# Fitting a minibinder to a GNAT acetyltransferase

A proline, the first of two in a surface loop, sits at the heart of this site on a GNAT family N-acetyltransferase from Nocardioides.

Target sequence: MSGARRGVRRSSATMGVMHDFHVVDPSSPPARWAMEQYFSEIGQAFGFEAGSALDDAVQAYAPPRGLFVLAGPDDEPVACGAVQFLDRDRGEIKRMWVAPWARGRGLAAALLAYLEGLIRESGRGQSLLDTNSSLTVAVSLYESRGYHRVEDYNGNADADVWFAKDLD

Starting minibinder, 70 residues: MEFEERLDRFFKRVAENFEYAIEDEGFSAEELVNMLRYYLKIYSASIKDPEERREFIRRFREIIEELENQ

Predicted complex (target, then binder):
């Protein structure tokens, strides 16, 4: 393979690099685009609060209430996620999305770990999230990463299962 | 121009959220400074455009200095 420099495609393996996660202004065009993708996929089932949810998210993920995270280049983000700080002790992970063409490569697990790191670095000892039990891949991920089921802590009508994890 | 306008809107949201944190959750000035230093560290590591990064850092530092001088 002496022609490797010509024939080697930079493979999609670079899409699994965790160092691509970065915090952004939640109102920036790439962040808004990623949230729209998230809401489009979820909102097919839930619909009409997407616009209001987007406006609330911009405020909720600005300091000191939270953070918004992207992966990939700004002109083509491949993942997003958010943290909302509930109080002095707890952070909630929200808006986790991986682009369909980036799935199956461990990016969701890497994103989850990055968001947990943000919560831990803020001095908080607990990470929380909710989801729908029909999203069995997501539920499996959370359980495999040390989340346990808890009671409804936020009253989110769009969720039917709630998780928590104690962070070190 | 667009960047400056977005930056101003972003920090207006930060100020609004700060008022809520002080008035409704009772965070002390020391707690707020520690939180702001956390955000300063995170944004410094994340913003790739050097001009944007410098302006975010400058604005966070101004808020920290105001709180420390109270």
């Amino acid at each position: 393979m002496s022609g490797a420099r010509r024939g080697v495609r930079r493979s999609s393996a670079t899409m699994g690099v965790m160092h691509d996660f970065h915090v952004v202004d939640p109102s920036s065009p790439p962040a808004r685009w990623a949230m729209e993708q998230y809401f489009s996929e979820i909102g097919q089932a839930f619909g009409f609060e997407a616009g209001s949810a987007l406006d609330d998210a911009v405020q909720a993920y600005a300091p000191p209430r939270g953070l918004f995270v992207l992966a990939g280049p700004d002109d083509e983000p491949v993942a997003c996620g958010a943290v909302q700080f509930l109080d002095r002790d707890r952070g909630e992970i929200k808006r986790m999305w991986v682009a369909p063409w980036a799935r199956g490569r461990g990016l969701a697990a890497a994103l989850l770990a990055y968001l947990e790191g943000l919560i831990r670095e803020s001095g908080r000892g607990q990470s929380l999230l909710d989801t729908n039990s029909s999203l069995t891949v997501a539920v499996s991920l959370y359980e495999s990463r040390g989340y346990h089921r808890v009671e409804d802590y936020n009253g989110n009508a769009d969720a039917d299962v709630w998780f928590a994890k104690d962070l070190d | 121009m667009e960047f400056e306008e977005r930056l101003d809107r972003f920090f207006k949201r930060v100020a609004e959220n700060f008022e809520y944190a002080i008035e409704d959750e009772g965070f002390s000035a020391e707690e707020l400074v520690n939180m702001l230093r956390y955000y300063l560290k995170i944004y410094s590591a994340s913003i790739k455009d050097p001009e944007e990064r410098r302006e975010f850092i400058r604005r966070f530092r101004e808020i920290i200095e105001e709180l420390e001088n109270q």

That proline is the target's Pro63, and all three binder helices begin in contact with it. The structures and every effect on binding are computer predictions, not measurements. Each round changes the parent sequence, the best binder so far.

## Round 1: Glu16Lys + Tyr43Leu

The binder's Glu16 hydrogen-bonds to target Gln59, and its Tyr43 lies against target Val23 and Pro63. Would Glu16Lys + Tyr43Leu strengthen the predicted grip?

No, it weakens it greatly. Lys16 only grazes Gln59, and Leu43 reaches target Val23 and Val24 but not Pro63. Either loss could be responsible.

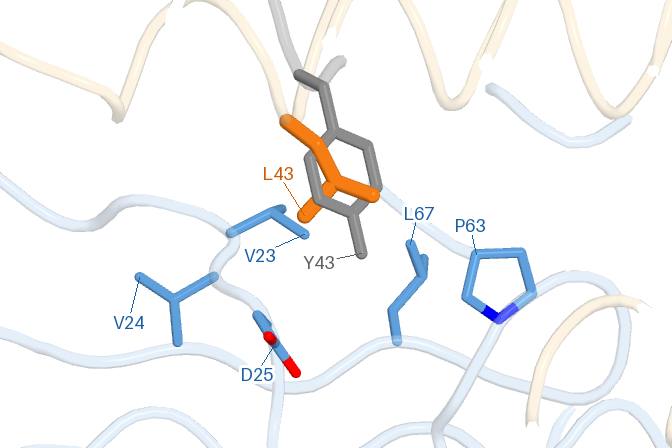
Tyr43Leu near target Val23, Val24 and Pro63, with the old side chain gray, the new one orange and target residues blue. Only one of the repeated predictions is pictured each time, with dashes for its possible hydrogen bonds; the discussion ignores those that don't recur across predictions.

## Round 2: Asp24Asn

Asp24, in the binder's first helix, has no lasting target contact. Does Asp24Asn make for a weaker binder?

Yes, a far weaker one by prediction. Asn24 makes no lasting contact either, and the interface does not explain the drop.

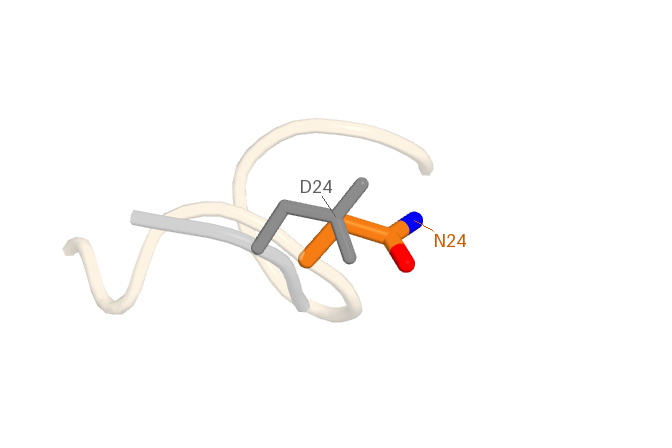
Asp24Asn, with no target residue close enough to draw.

## Round 3: Tyr38Asn + Phe60Leu

The binder's Tyr38 nestles among target Leu67, Phe85, Glu121 and Ser122 and hydrogen-bonds to the Leu118 backbone. Its Phe60 touches target Pro63. Is predicted binding preserved, improved or reduced following Tyr38Asn + Phe60Leu?

Sharply reduced, and the binder can no longer be placed reliably. Asparagine is probably too short and polar to replace the tyrosine, though Leu60 may share the blame.

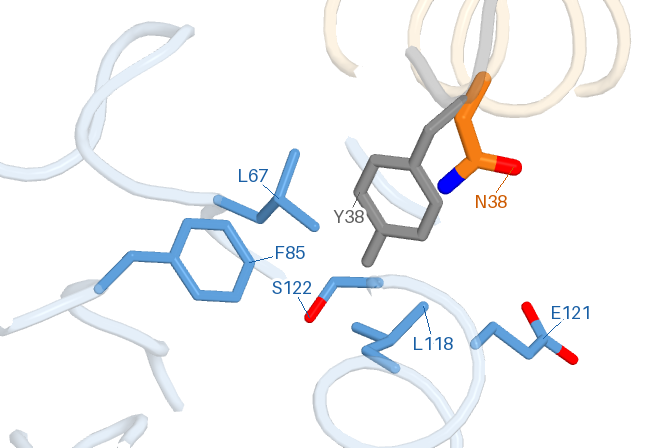
Tyr38Asn near target Leu67, Phe85, Leu118, Glu121 and Ser122.

## Round 4: Tyr39Val

Tyr39, on the binder's second helix, covers target Pro63, Pro64 and Leu67 and hydrogen-bonds to the backbone of Pro64 and Gly66. Would Tyr39Val tighten the modelled hold?

No, it loosens it. Val39 keeps Pro63 and Leu67 but loses Pro64 and the hydrogen bonds. The loop seems to favor tyrosine's reach and hydroxyl group.

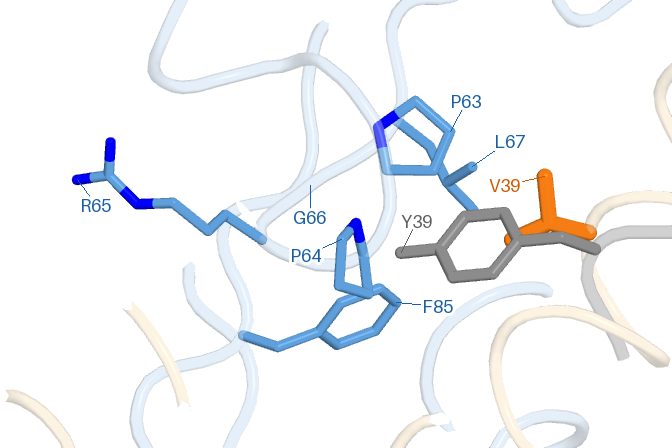
Tyr39Val beside target Pro63, Pro64, Gly66 and Leu67.

## Round 5: Tyr38Asn + Ser46Thr

The binder's Tyr38 sits against the target helix bearing Leu118, while its Ser46 touches target His22 and Val23 and hydrogen-bonds to the Val23 backbone. Does Tyr38Asn + Ser46Thr weaken predicted binding?

Yes, severely, and no dependable placement emerges. Tyr38Asn is shared with round 3, making it the likelier cause, although it is never tested alone.

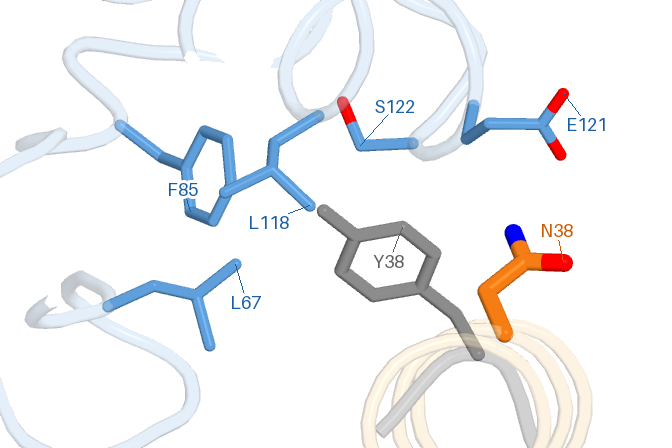
Tyr38Asn amid target Leu67, Phe85, Leu118, Glu121 and Ser122.

## Round 6: Glu25Phe + Tyr38Trp

The binder's Glu25 just brushes target Arg88, and its Tyr38 bridges target Phe85 and Leu118. Is computed binding preserved, improved or reduced following Glu25Phe + Tyr38Trp?

Much reduced. The binder settles differently, with Phe25 against target Pro64, Phe85, Asp87 and Arg88, and Trp38 displaced to Val23, Ala62, Pro63 and Leu67. Either bulky ring may drive the move, and the new contacts apparently do not replace the old ones.

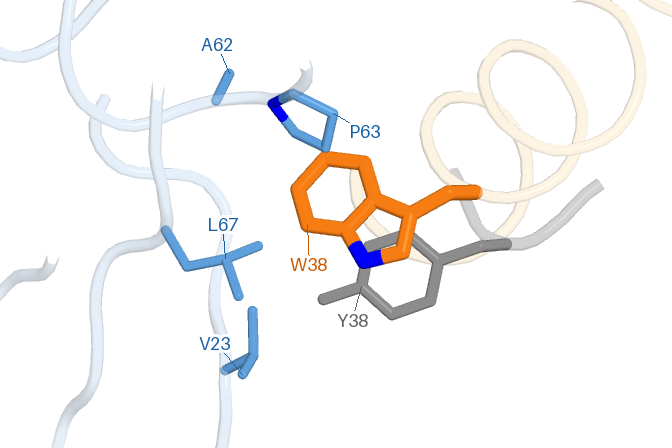
Tyr38Trp near target Val23, Ala62, Pro63 and Leu67, with the old binder superimposed on the new pose.

## Round 7: Glu25Asp

The binder's Glu25 lies at the fringe of target Arg88. Would Glu25Asp strengthen the predicted grip?

No, it stays roughly where it was, and the parent sequence stands. The aspartate keeps the charge and the glancing contact, so side-chain length seems to matter little here.

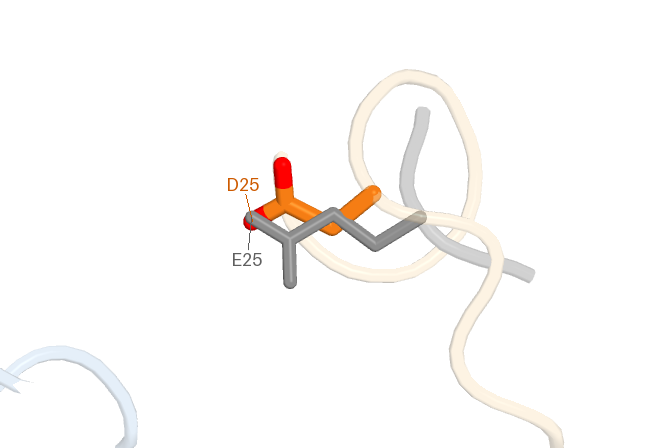
Glu25Asp, with no target residue within drawing range.

## Round 8: Val14Ser + Glu25Leu

The binder's Val14 rests on target Pro63, and its Glu25 skims target Arg88. Does Val14Ser + Glu25Leu give a weaker binder?

Yes, a much weaker one in the prediction, with no trustworthy binding position. Losing a nonpolar contact, a negative charge or both could be the cause.

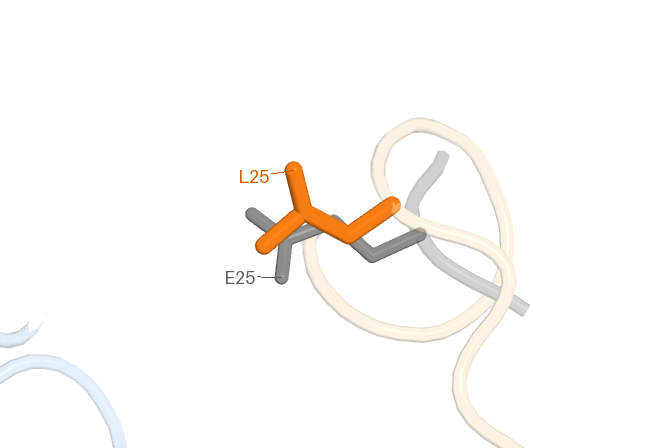
Glu25Leu, with the variant overlaid on the earlier design's pose and no target residue near enough to show.

## Round 9: Phe10Met

Phe10, in the binder's first helix, touches target Asp25 and Pro63. Is predicted binding preserved, improved or reduced following Phe10Met?

Improved, and this becomes the parent sequence. Met10 keeps only Asp25, and the binder repositions. Its Val14 and Phe18 ease away from the prolines, while its Asn17 gains a hydrogen bond to target Arg65 and its Tyr20 meets the same arginine. A flexible side chain may let the helix seat itself better than a rigid ring does.

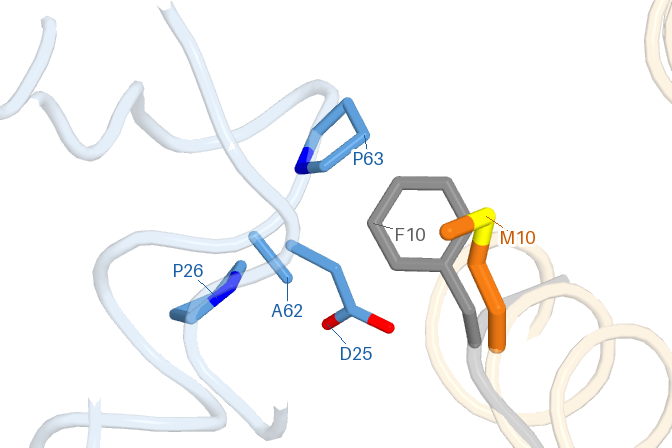
Phe10Met near target Asp25, Pro26, Ala62 and Pro63.

## Round 10: Val14Thr + Met35Asp

The binder's Val14 now only skirts the two target prolines, and its Met35 lies against target Pro64, Phe85 and Arg124. Would Val14Thr + Met35Asp strengthen the grip?

Yes, predicted binding strengthens, and both changes join the parent sequence. Thr14 stays peripheral, while Asp35 retains Phe85 and forms salt bridges with target Arg88 and Arg124. The binder's Glu31 gives up its own bridge to Arg88. An acid between two arginines is a plausible source of the gain, but Thr14 may contribute.

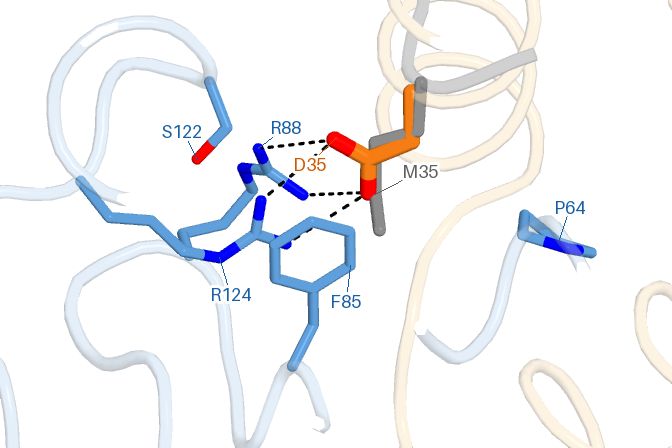
Met35Asp near target Phe85, Arg88 and Arg124.

## Round 11: Ser46Trp

The binder's Ser46 hydrogen-bonds to the backbone of target Val23. Does Ser46Trp make this a weaker binder?

No, predicted binding is about the same, and serine stays. Trp46 trades the hydrogen bond for contact with target His22, suggesting there is room for bulk.

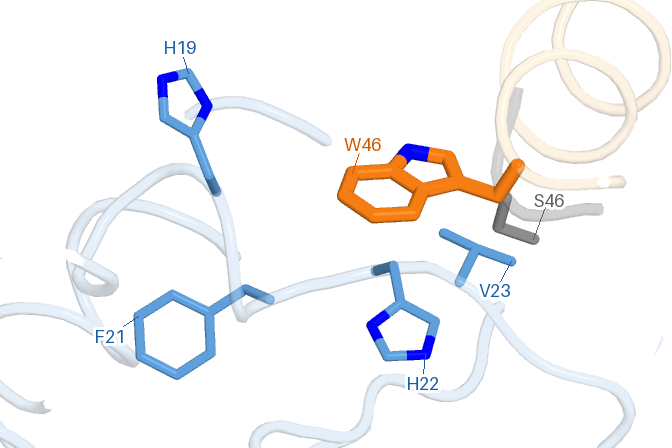
Ser46Trp beside target His19, Phe21, His22 and Val23.

## Round 12: Ser46Asn

With the binder's Ser46 bonded to the target's Val23 backbone, is modelled binding preserved, improved or reduced following Ser46Asn?

Preserved, and the parent sequence is kept. Asn46 maintains the bond and also touches target His22, which apparently adds little.

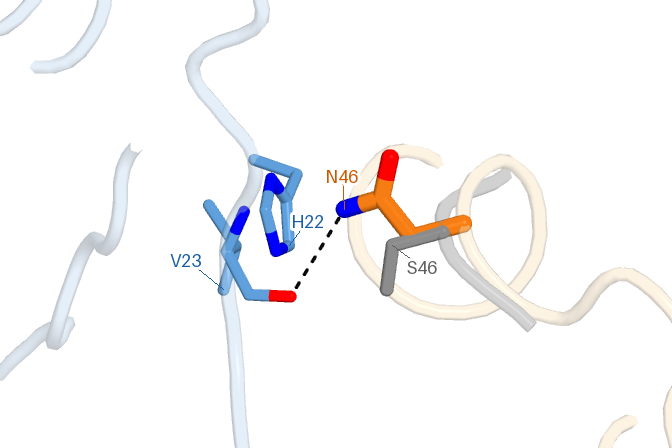
Ser46Asn next to target His22 and Val23.

## Round 13: Arg13Glu

The binder's Arg13 lies along target Val58, Gln59 and Ala62, close to the positive charge of target Arg32. Would Arg13Glu strengthen the predicted grip?

No, it weakens it. Glu13 finds no stable partner, and the binder's Glu16 and Asn17 lose hydrogen bonds around target Gln59 and Ala62. Arginine's long side chain probably contributes more through packing than it costs in repulsion.

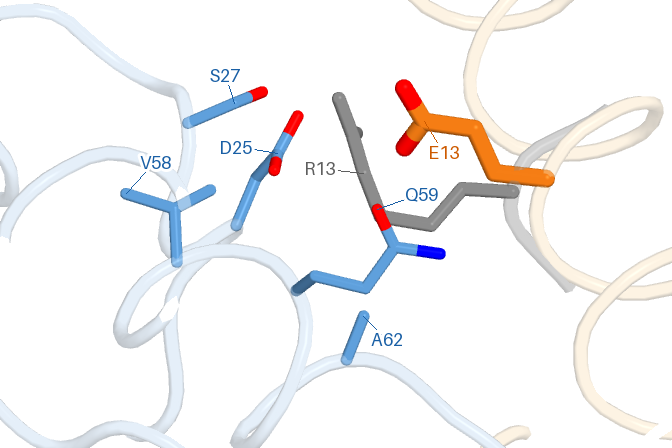
Arg13Glu near target Asp25, Val58, Gln59 and Ala62.

## Round 14: Ser46Phe

The binder's Ser46 still holds the backbone of target Val23. Does Ser46Phe weaken the binder?

No, computed binding is essentially unchanged, and the change is not kept. Phe46 leans on target His22 and Val23, perhaps offsetting the lost hydrogen bond much as tryptophan does.

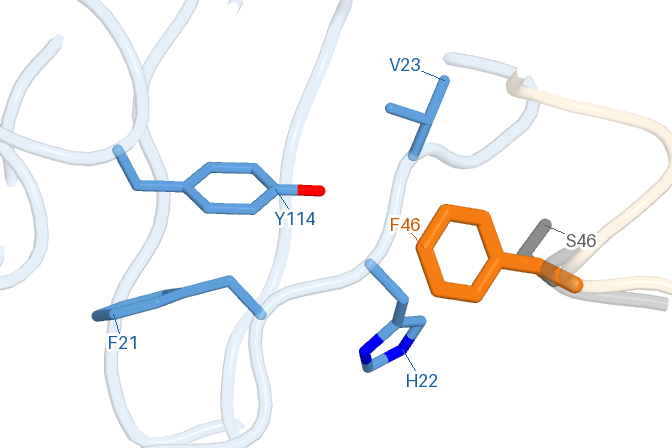
Ser46Phe near target Phe21, His22, Val23 and Tyr114.

## Round 15: Tyr38Ala + Tyr43Leu

The binder's Tyr38 contacts target Leu118, Glu121 and Ser122, hydrogen-bonding to the Leu118 backbone, and its Tyr43 covers target Val23 and Val24. Is predicted binding preserved, improved or reduced following Tyr38Ala + Tyr43Leu?

Heavily reduced. Ala38 scarcely reaches Glu121 and Ser122, and Leu43 keeps only Val23. Both changes also shrink the contact surface, so either could account for the loss.

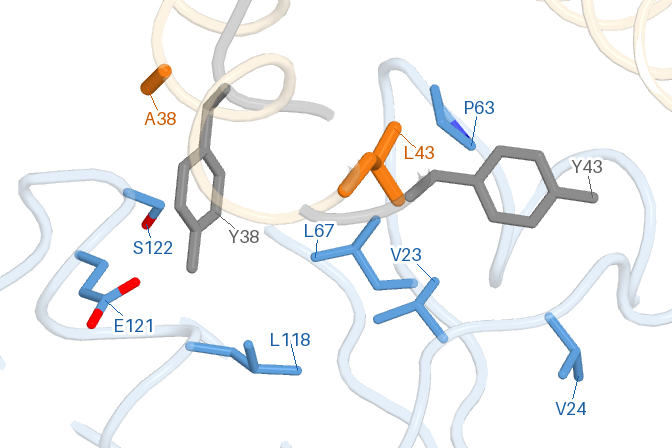
Tyr38Ala + Tyr43Leu with target Val23, Val24, Leu118, Glu121 and Ser122.

## Round 16: Met10Phe

The binder's Met10 touches target Asp25. Would Met10Phe, restoring the starting residue, strengthen the modelled grip?

No, it weakens it. Phe10 regains target Pro63, but the binder's Leu36 loses that proline and its Phe27 leaves target Phe85 and Leu86. As in round 9, position 10 appears to influence how the whole binder sits.

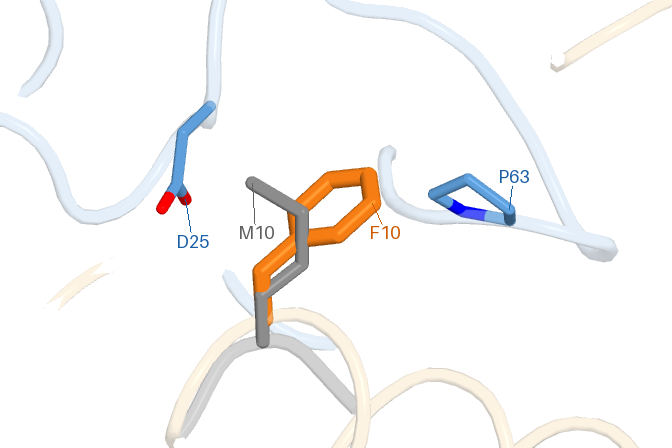
Met10Phe beside target Asp25 and Pro63.

## Round 17: Asp35Pro

The binder's Asp35 touches target Phe85 and pairs with Arg88 and Arg124. Does Asp35Pro make for a weaker binder?

Yes, far weaker by prediction. Pro35 contacts only target Pro64, and the salt bridges vanish. Proline also tends to disrupt helices, so the drop may reflect more than lost charge.

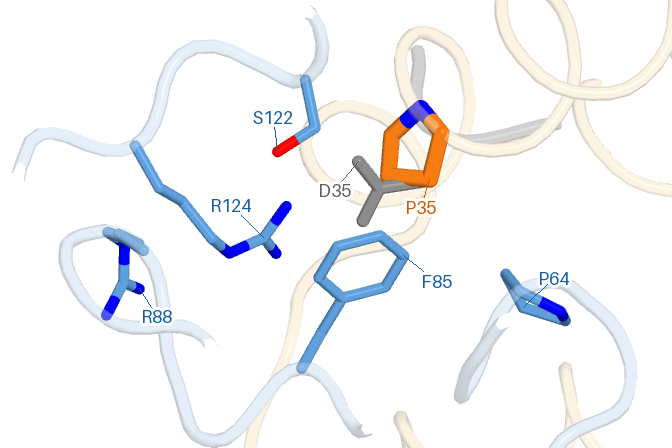
Asp35Pro near target Pro64, Phe85, Arg88 and Arg124.

## Round 18: Thr14Val + Ser46Asp

The binder's Thr14 grazes target Pro63 and Pro64, and its Ser46 bonds to the target's Val23 backbone. Is predicted binding preserved, improved or reduced following Thr14Val + Ser46Asp?

Reduced. Val14 gains firmer contact with Pro63, while Asp46 loses the hydrogen bond and hardly meets His22 or Val23. Unlike the aromatic replacements, aspartate offers little packing in exchange, though the valine could also be at fault.

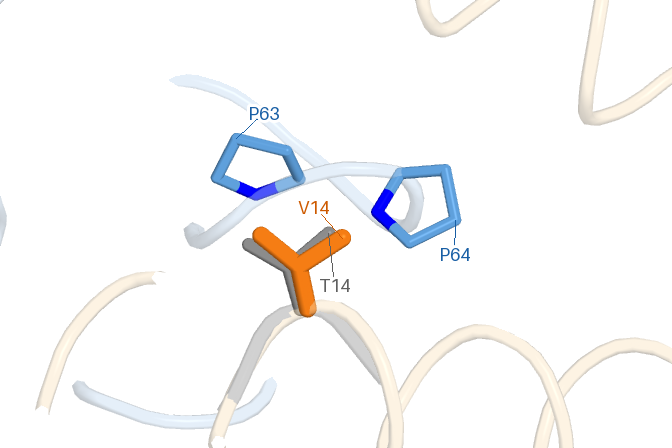
Thr14Val beside target Pro63 and Pro64.

## The resulting binder

The best design carries Phe10Met + Val14Thr + Met35Asp. It is predicted to bind far better than the start, with a confidently modelled interface.

Final sequence: MEFEERLDRMFKRTAENFEYAIEDEGFSAEELVNDLRYYLKIYSASIKDPEERREFIRRFREIIEELENQ

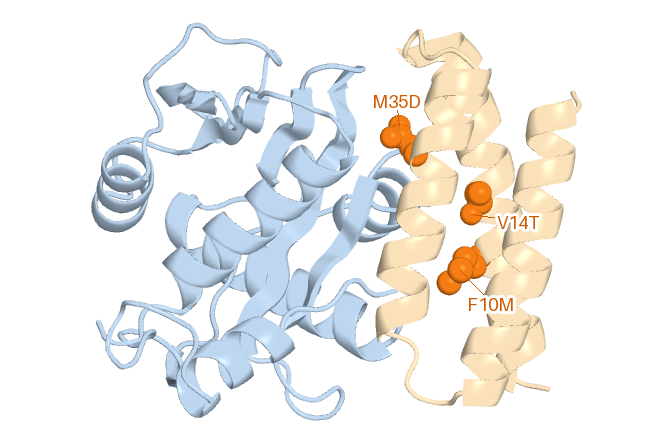
The final complex, with the target pale blue, the binder pale orange and side chains that differ from the start as orange spheres.

## What does this target want from a binder?

The predictions favor tyrosines along the binder's second helix. Tyr39 covers target Pro63 and Leu67, and valine serves less well. Tyr38 meets the helix bearing target Leu118, and Tyr43 covers Val23 and Val24. Every variant replacing Tyr38 or Tyr43 fares much worse, though always with a second change present. Nearby, the favored design places an acid, Asp35, between target Arg88 and Arg124.

On the binder's first helix, the predictions prefer flexible methionine to phenylalanine at position 10 and a long arginine at 13, with Glu16 and Asn17 hydrogen-bonding around target Gln59. Thr14 is retained without proof of a benefit of its own. Position 25 accepts either acid, and position 46 tolerates serine, asparagine, phenylalanine or tryptophan.

The computed outcomes argue against proline at binder position 35, reversing the charge at 13, and replacing Asp24 with asparagine, even though that residue has no lasting contact. They also caution against chasing extra contacts for their own sake, since a closer touch on target Pro63 can accompany weaker predicted binding.